The target is an XRE family transcriptional regulator from Kyrpidia.

Target sequence: MTGLTRLEILRRARGWTQTDVSRMIGVSGGLISHIERRVRSSYPKLRRALSELYGVPEESLFDDLGMARLIDAEALRRLAG

Starting nanobody, numbered sequentially along the chain: QVQLVESGGGLVQAGGSLRLSCAASGSISSLYSTGWYRQAPGKQRELVATIAFDGYANYADSVKGRFTISRDNAKNTVYLQMNSLKPEDTAVYYCRHSQQYGDDYDDYWGQGTQVTVSS

Computed backbone of the complex, before any changes:
């Protein structure tokens, strides 16, 4: 299994689809997918919105370049466990 | 460019009901979400409920079955009907309206309204 982003893990833990998230913060449906798949970097207001939505600090979700942080495969197997 | 006016908070006995309103005015985009977050003293602000431009509603697990969010499109007003209120619902409730227009994402917060549920 390739790595997943922390964003995807948090979203799945809440039982939300990517479309649900886009509707909760008022962005296009494709944007959440692109950010979670690391196809594009995030912008400041989006990082804040997702931080507020999930209730975690922005730096736990995004690196210094605004790309969604990956969770490693071993940590993922423990969570799926 | 969006103004939010909140109303409907107050003090209520446990088991009671309140209805919050959030009226939006100004330049509303076609891609938006309006709803409520709440913050109790010493706690992180948390999502309560949202309603999207297409009418899709989402709720925090802690309020499902007790709270209902709805929108009156003619008035650009979103309502949160809060039934079966519990002391743990005590918080400042903030209306939030967020929208995307082109490359811009705009995020607006109301002033907050206190909801206090006494036992």
């Amino acid at each position: 299994m390739t790595g997943l982003t922390r964003l995807e893990i948090l979203r799945r833990a809440r039982g939300w689809t990517q479309t649900d998230v886009s509707r909760m913060i008022g962005v296009s449906g494709g944007l959440i997918s692109h950010i979670e798949r690391r196809v594009r970097s995030s912008y400041p207001k989006l990082r804040r919105a997702l931080s507020e939505l999930y209730g975690v600090p922005e730096e736990s979700l995004f690196d210094d370049l605004g790309m969604a942080r990956l969770i490693d495969a071993e940590a993922l197997r423990r969570l799926a466990g | 460019q969006v103004q939010l006016v909140e109303s409907g908070g107050g003090l209520v006995q446990a088991g009671g009901s309140l209805r919050l309103s959030c009226a939006a005015s100004g330049s509303i985009s076609s891609l938006y979400s309006t709803g409520w977050y709440r913050q109790a003293p010493g706690k992180q602000r948390e999502l309560v409920a949202t309603i999207a431009f297409d009418g899709y509603a989402n709720y925090a697990d802690s309020v499902k079955g007790r709270f209902t969010i709805s929108r009156d499109n003619a008035k650009n007003t979103v309502y949160l009907q809060m039934n079966s209120l519990k002391p743990e619902d005590t918080a400042v409730y903030y209306c939030r309206h967020s929208q995307q227009y082109g490359d811009d994402y705009d995020d607006y917060w109301g002033q907050g309204t206190q909801v206090t549920v006494s036992s």

Nothing here is measured in a lab: both the structures and the verdict on each mutation are computed predictions.

## Trial 1

What do Ser98Thr and Tyr105Leu do in CDR3 of the starting nanobody, the first template?

The modelled interface is essentially unchanged, so neither is kept. Thr98 preserves serine's hydrogen bond to the backbone of target Ile25. Leu105 still touches target Tyr43 and Lys45 but loses Ile25, Val27 and Ala49, while binder Arg96 picks up target Glu52.

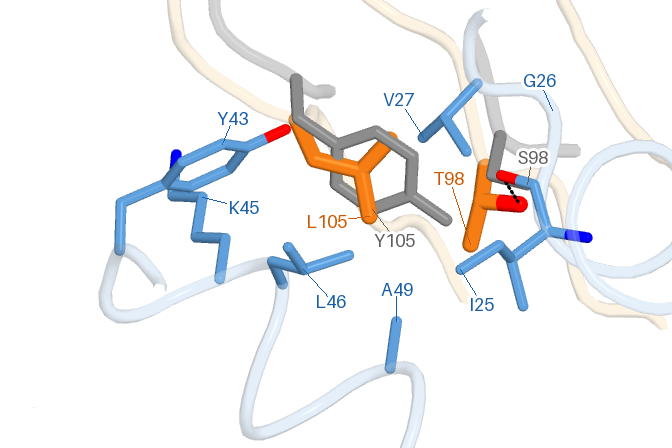
Ser98Thr and Tyr105Leu near target Ile25, Tyr43 and Lys45, with old side chains gray, new ones orange and target residues blue. These views use one predicted model apiece and draw its polar contacts as dashes; a bond that most other predictions lack is treated as absent in the text.

## Trial 2

How does Ser33Met fare in CDR1?

It is computed to be unfavorable and is dropped. Ser33 hydrogen-bonds to the backbone of target Arg23 and Met24, whereas the variant has no reliable pose. Methionine lacks the hydroxyl and may be too long for so close an approach.

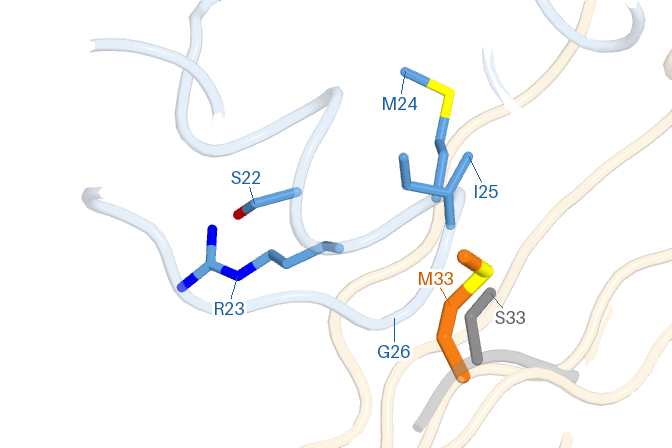
Ser33Met laid onto the template's pose, near target Arg23 and Met24.

## Trial 3

What follows when Ser33Tyr accompanies Arg96Glu in CDR3?

The modelled interface deteriorates, and the template stays. No trustworthy pose emerges. Tyrosine may crowd the target backbone, and glutamate reverses the charge of a residue resting on target Ala49, but their effects cannot be separated.

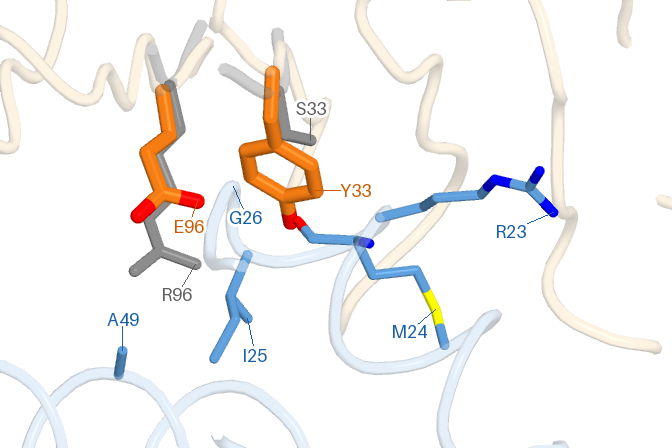
Ser33Tyr and Arg96Glu laid onto the template's pose, near target Met24 and Ala49.

## Trial 4

What is the effect of Ala52Tyr in CDR2?

The mutation is computed to be unfavorable and is discarded. Ala52 lies against target Arg23, and with tyrosine the binder's placement becomes uncertain. A ring probably needs more room than this spot offers.

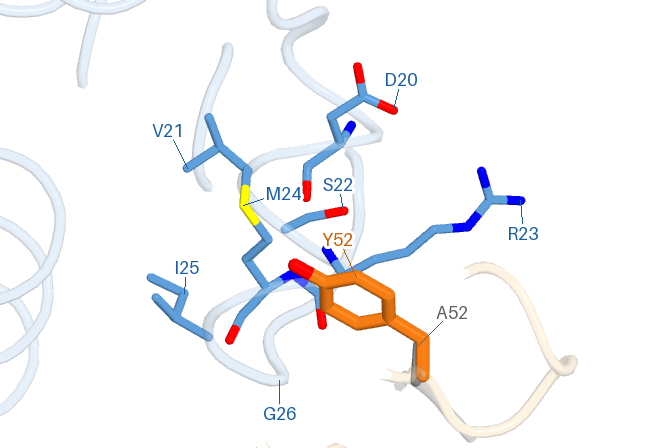
Ala52Tyr laid onto the template's pose, near target Arg23 and Met24.

## Trial 5

How do Asn58Tyr in CDR2 and Tyr105Phe in CDR3 perform together?

The modelled interface improves greatly, making this the template. Asn58 touches only target Met24. Tyr58 also reaches Arg23 and hydrogen-bonds to Asp20, as binder Tyr56 loses its own bond there. Phe105 gives up the hydrogen bond to target Ile25 but keeps the packing and adds Leu46, which plausibly suits a nonpolar ring. Either mutation, or both, could account for the gain.

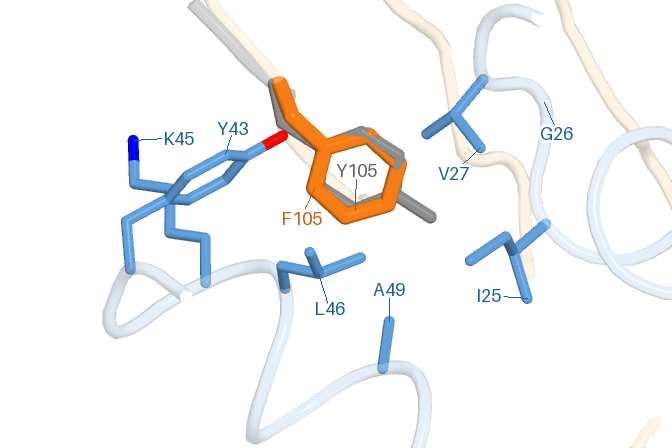
Tyr105Phe among target Ile25, Val27, Leu46 and Ala49.

## Trial 6

What happens with Tyr58Ile?

The modelled interface deteriorates sharply, so Tyr58 stays. Isoleucine still touches target Asp20 and Met24, but loses Arg23 and cannot hydrogen-bond to Asp20. Tyrosine's reach and hydroxyl appear to offer more than nonpolar contact alone.

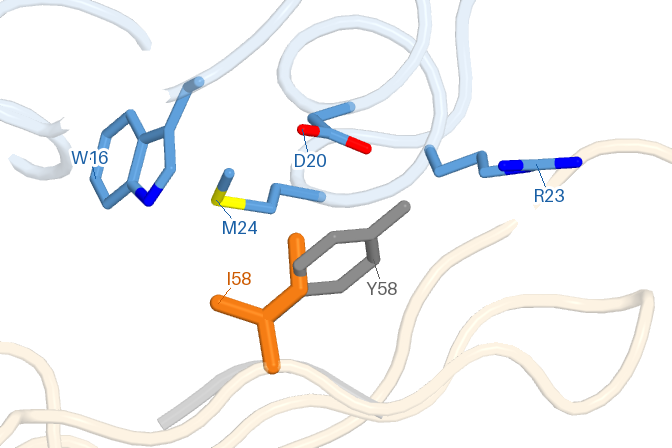
Tyr58Ile beside target Asp20, Arg23 and Met24.

## Trial 7

What comes of Tyr56Arg in CDR2 with Asp107Glu in CDR3?

The pair is computed to be favorable and joins the template. Asp107 has no lasting target contact, while the longer Glu107 forms a salt bridge with target Arg48, despite nearing the negative Glu52. Arg56 replaces packing on target Arg23 with a close approach of like charges, and binder Asp106 loses its bridge to target Lys45. The new bridge may outweigh these costs, though neither mutation is tested alone.

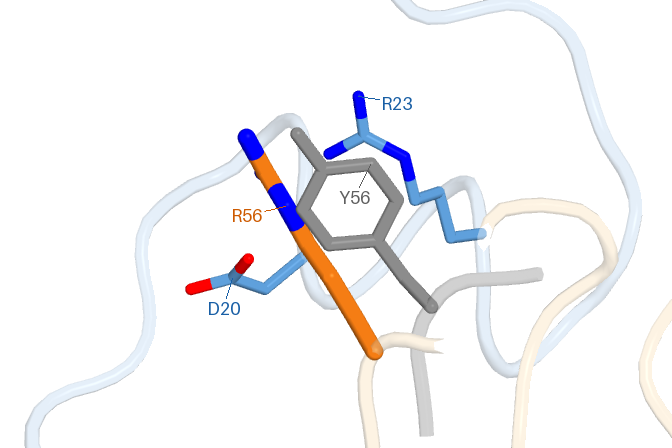
Tyr56Arg beside target Asp20 and Arg23.

## Trial 8

How does the template respond to Ser33Tyr with Tyr58Lys?

Its modelled interface deteriorates badly, and both are rejected. Tyr33 extends from target Met24 to Arg23 and Gly26, and Lys58 turns the hydrogen bond with target Asp20 into a salt bridge. Meanwhile, binder Ala52 and Phe105 lose touch with target Arg23 and Gly26, respectively. The added contacts do not explain the result, but crowding at 33 or the missing ring at 58 might.

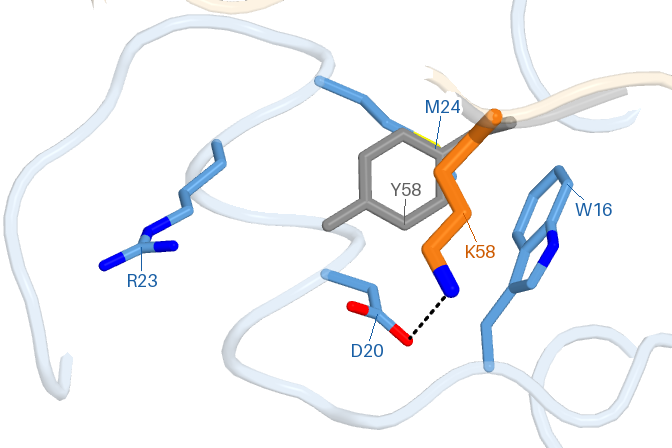
Tyr58Lys beside target Asp20 and Met24.

## Trial 9

What does Gln100Ala do in CDR3?

The modelled interface holds about steady, and the template keeps Gln100. Glutamine rests on target Gly26 and Val27. Alanine still touches Val27 and makes a backbone-to-backbone hydrogen bond with Gly26, so the long side chain seems dispensable.

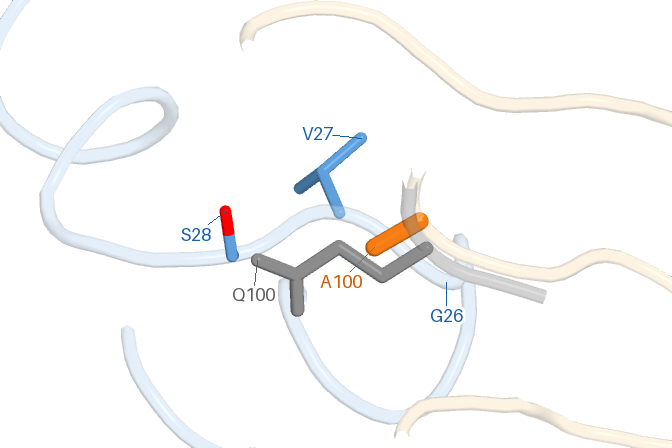
Gln100Ala beside target Gly26 and Val27.

## Trial 10

What results from Asp54Ser in CDR2 with Arg96Phe?

The combination is computed to be strongly unfavorable and is dropped. In the template, Asp54 forms a salt bridge with target Arg23, and Arg96 now hydrogen-bonds to the backbone of target Met24 and Ile25. Neither replacement can reproduce its predecessor's interaction, and no dependable pose remains.

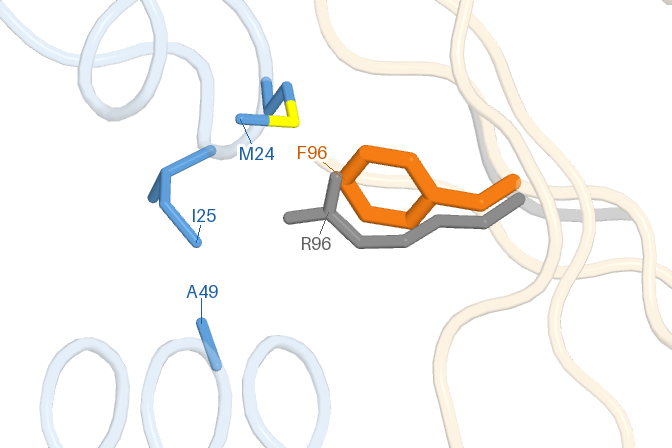
Arg96Phe laid onto the template's pose, near target Met24 and Ile25.

## Trial 11

How do Tyr58Leu and Glu107Leu fare?

The modelled interface deteriorates severely, so the template stands. The binder's placement is uncertain. Leucines can supply neither the hydrogen bond to target Asp20 nor the salt bridge to target Arg48, and either loss could contribute.

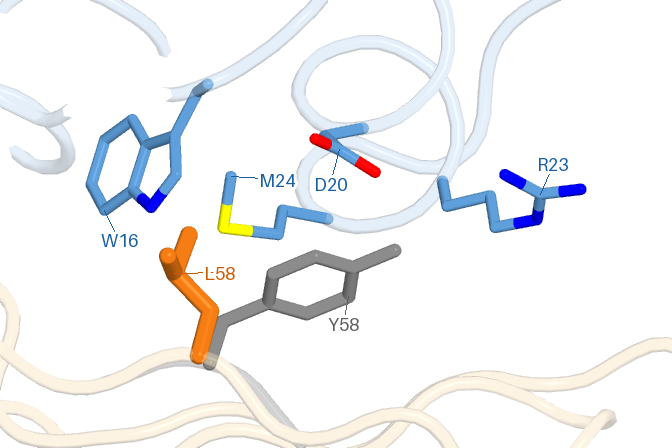
Tyr58Leu laid onto the template's pose, near target Asp20 and Met24.

## Trial 12

What is the effect of Ala52Thr?

The modelled interface improves, and Thr52 enters the template. It keeps alanine's contact with target Arg23 and adds Met24. Nearby, binder Phe53 settles against Arg23, Arg56 forms a salt bridge with target Asp20, and Ser33 regains its bond to the Met24 backbone. Threonine seems to fill a space too small for tyrosine.

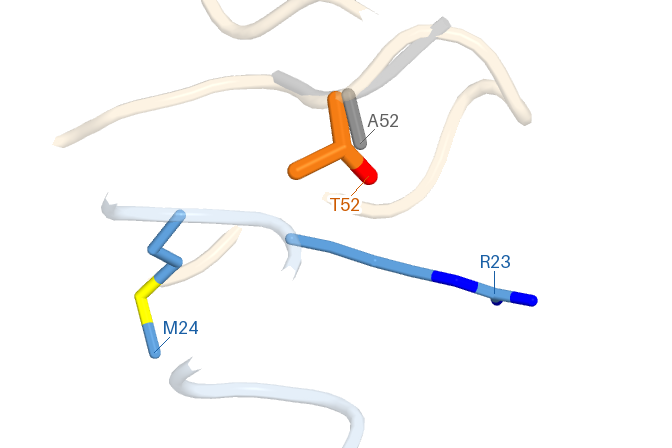
Ala52Thr against target Arg23 and Met24.

## Trial 13

What do Arg96Tyr and Ser98Lys do together?

They are computed to be highly unfavorable and are not kept. Tyr96 makes no steady target contact, and Lys98 merely leans on target Ile25. Both positions lose their hydrogen bonds to the target backbone, a likely cause. Framework Gln44 also loses its bonds to target Ser51 and Val56.

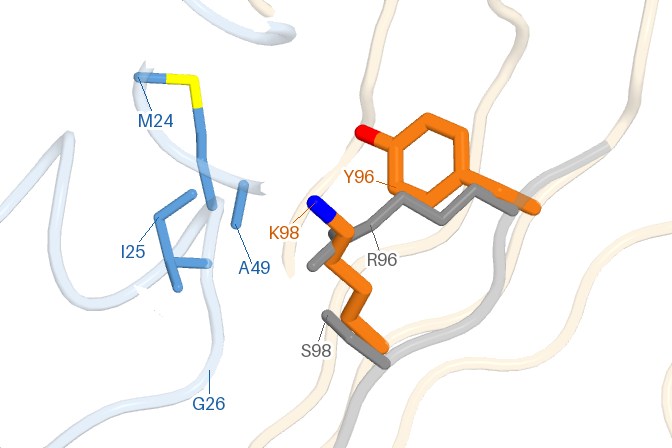
Arg96Tyr and Ser98Lys near target Met24 and Ile25.

## Trial 14

What happens with Arg96Val alone?

The modelled interface deteriorates sharply, and Arg96 stays. Valine's side chain cannot donate hydrogen bonds to the backbone of target Met24 and Ile25, and no reliable pose is found. This single mutation suggests that losing arginine also hurt the earlier pairs.

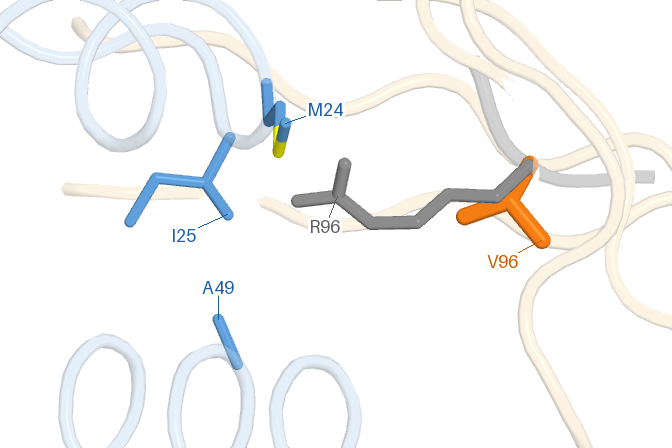
Arg96Val near target Met24, Ile25 and Ala49.

## Trial 15

How does Tyr59Met in CDR2 perform with Glu107Ile?

The pair is computed to be very unfavorable and is set aside. Residue 59 only grazes target Trp16, before and after. Ile107 loses the salt bridge to target Arg48 and just brushes Lys45 and Ala49, while binder Gln44 again loses its hydrogen bonds. The missing bridge is a plausible cause, though unproven.

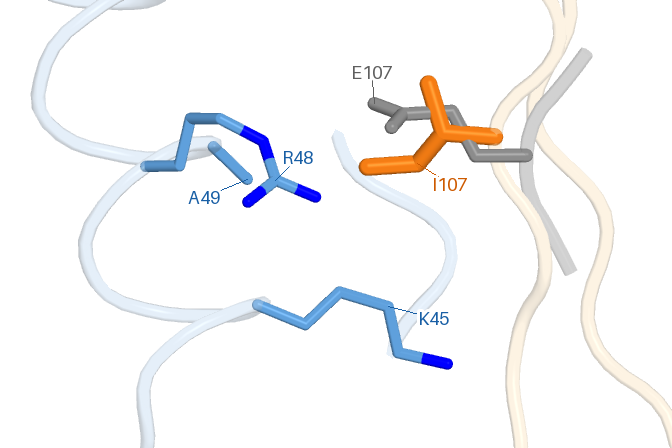
Glu107Ile near target Lys45, Arg48 and Ala49.

## Trial 16

What follows from Ser33Glu with Tyr59Trp?

The modelled interface deteriorates greatly, leaving the template as it is. The variant has no dependable pose. Glutamate is longer than serine and cannot donate its hydrogen bond to the backbone of target Met24. Tryptophan adds bulk where tyrosine scarcely meets target Trp16, and may share the blame.

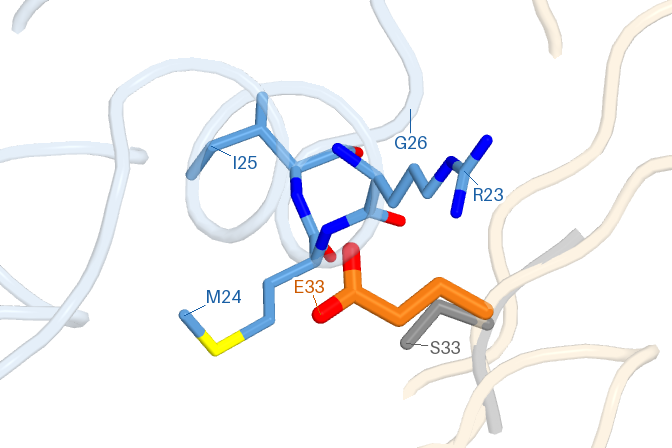
Ser33Glu laid onto the template's pose, near target Arg23 and Met24.

## What the target wants

The best design comes from trial 12 and carries Ala52Thr, Tyr56Arg, Asn58Tyr, Tyr105Phe and Asp107Glu. Its modelled interface is confidently placed and much improved over the start.

Final sequence: QVQLVESGGGLVQAGGSLRLSCAASGSISSLYSTGWYRQAPGKQRELVATITFDGRAYYADSVKGRFTISRDNAKNTVYLQMNSLKPEDTAVYYCRHSQQYGDDFDEYWGQGTQVTVSS

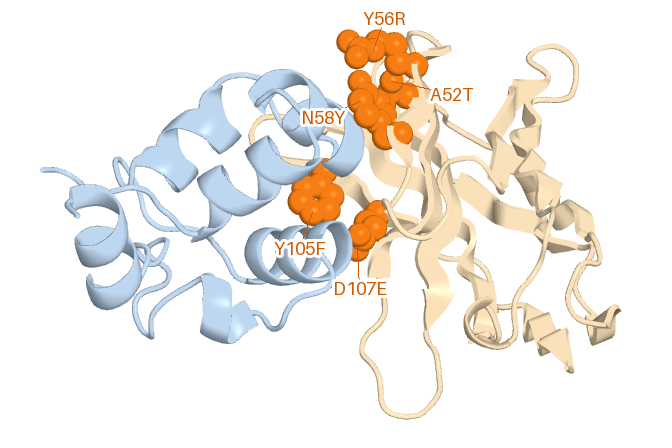
The final complex, with the target pale blue, the binder pale orange and the mutated side chains as orange spheres.

The predictions favor hydrogen-bond donors facing the backbone of target Met24 and Ile25: serine at binder position 33, arginine at 96, and serine or probably threonine at 98. Around target Asp20, Arg23 and Met24, they favor a compact threonine at 52 and tyrosine at 58, with Asp54 and Arg56 supplying complementary charges.

Binder Phe105 covers target Ile25, Val27, Leu46 and Ala49, and Glu107 pairs with target Arg48, though neither is tested alone. Framework Tyr37, Gln44, Arg45 and Leu47 add contacts around target Glu52 but are never varied. Position 100 tolerates alanine.

The predictions argue against larger residues at 33, a bulky ring at 52, replacing Tyr58 or Arg96 and, less certainly, nonpolar residues at 107.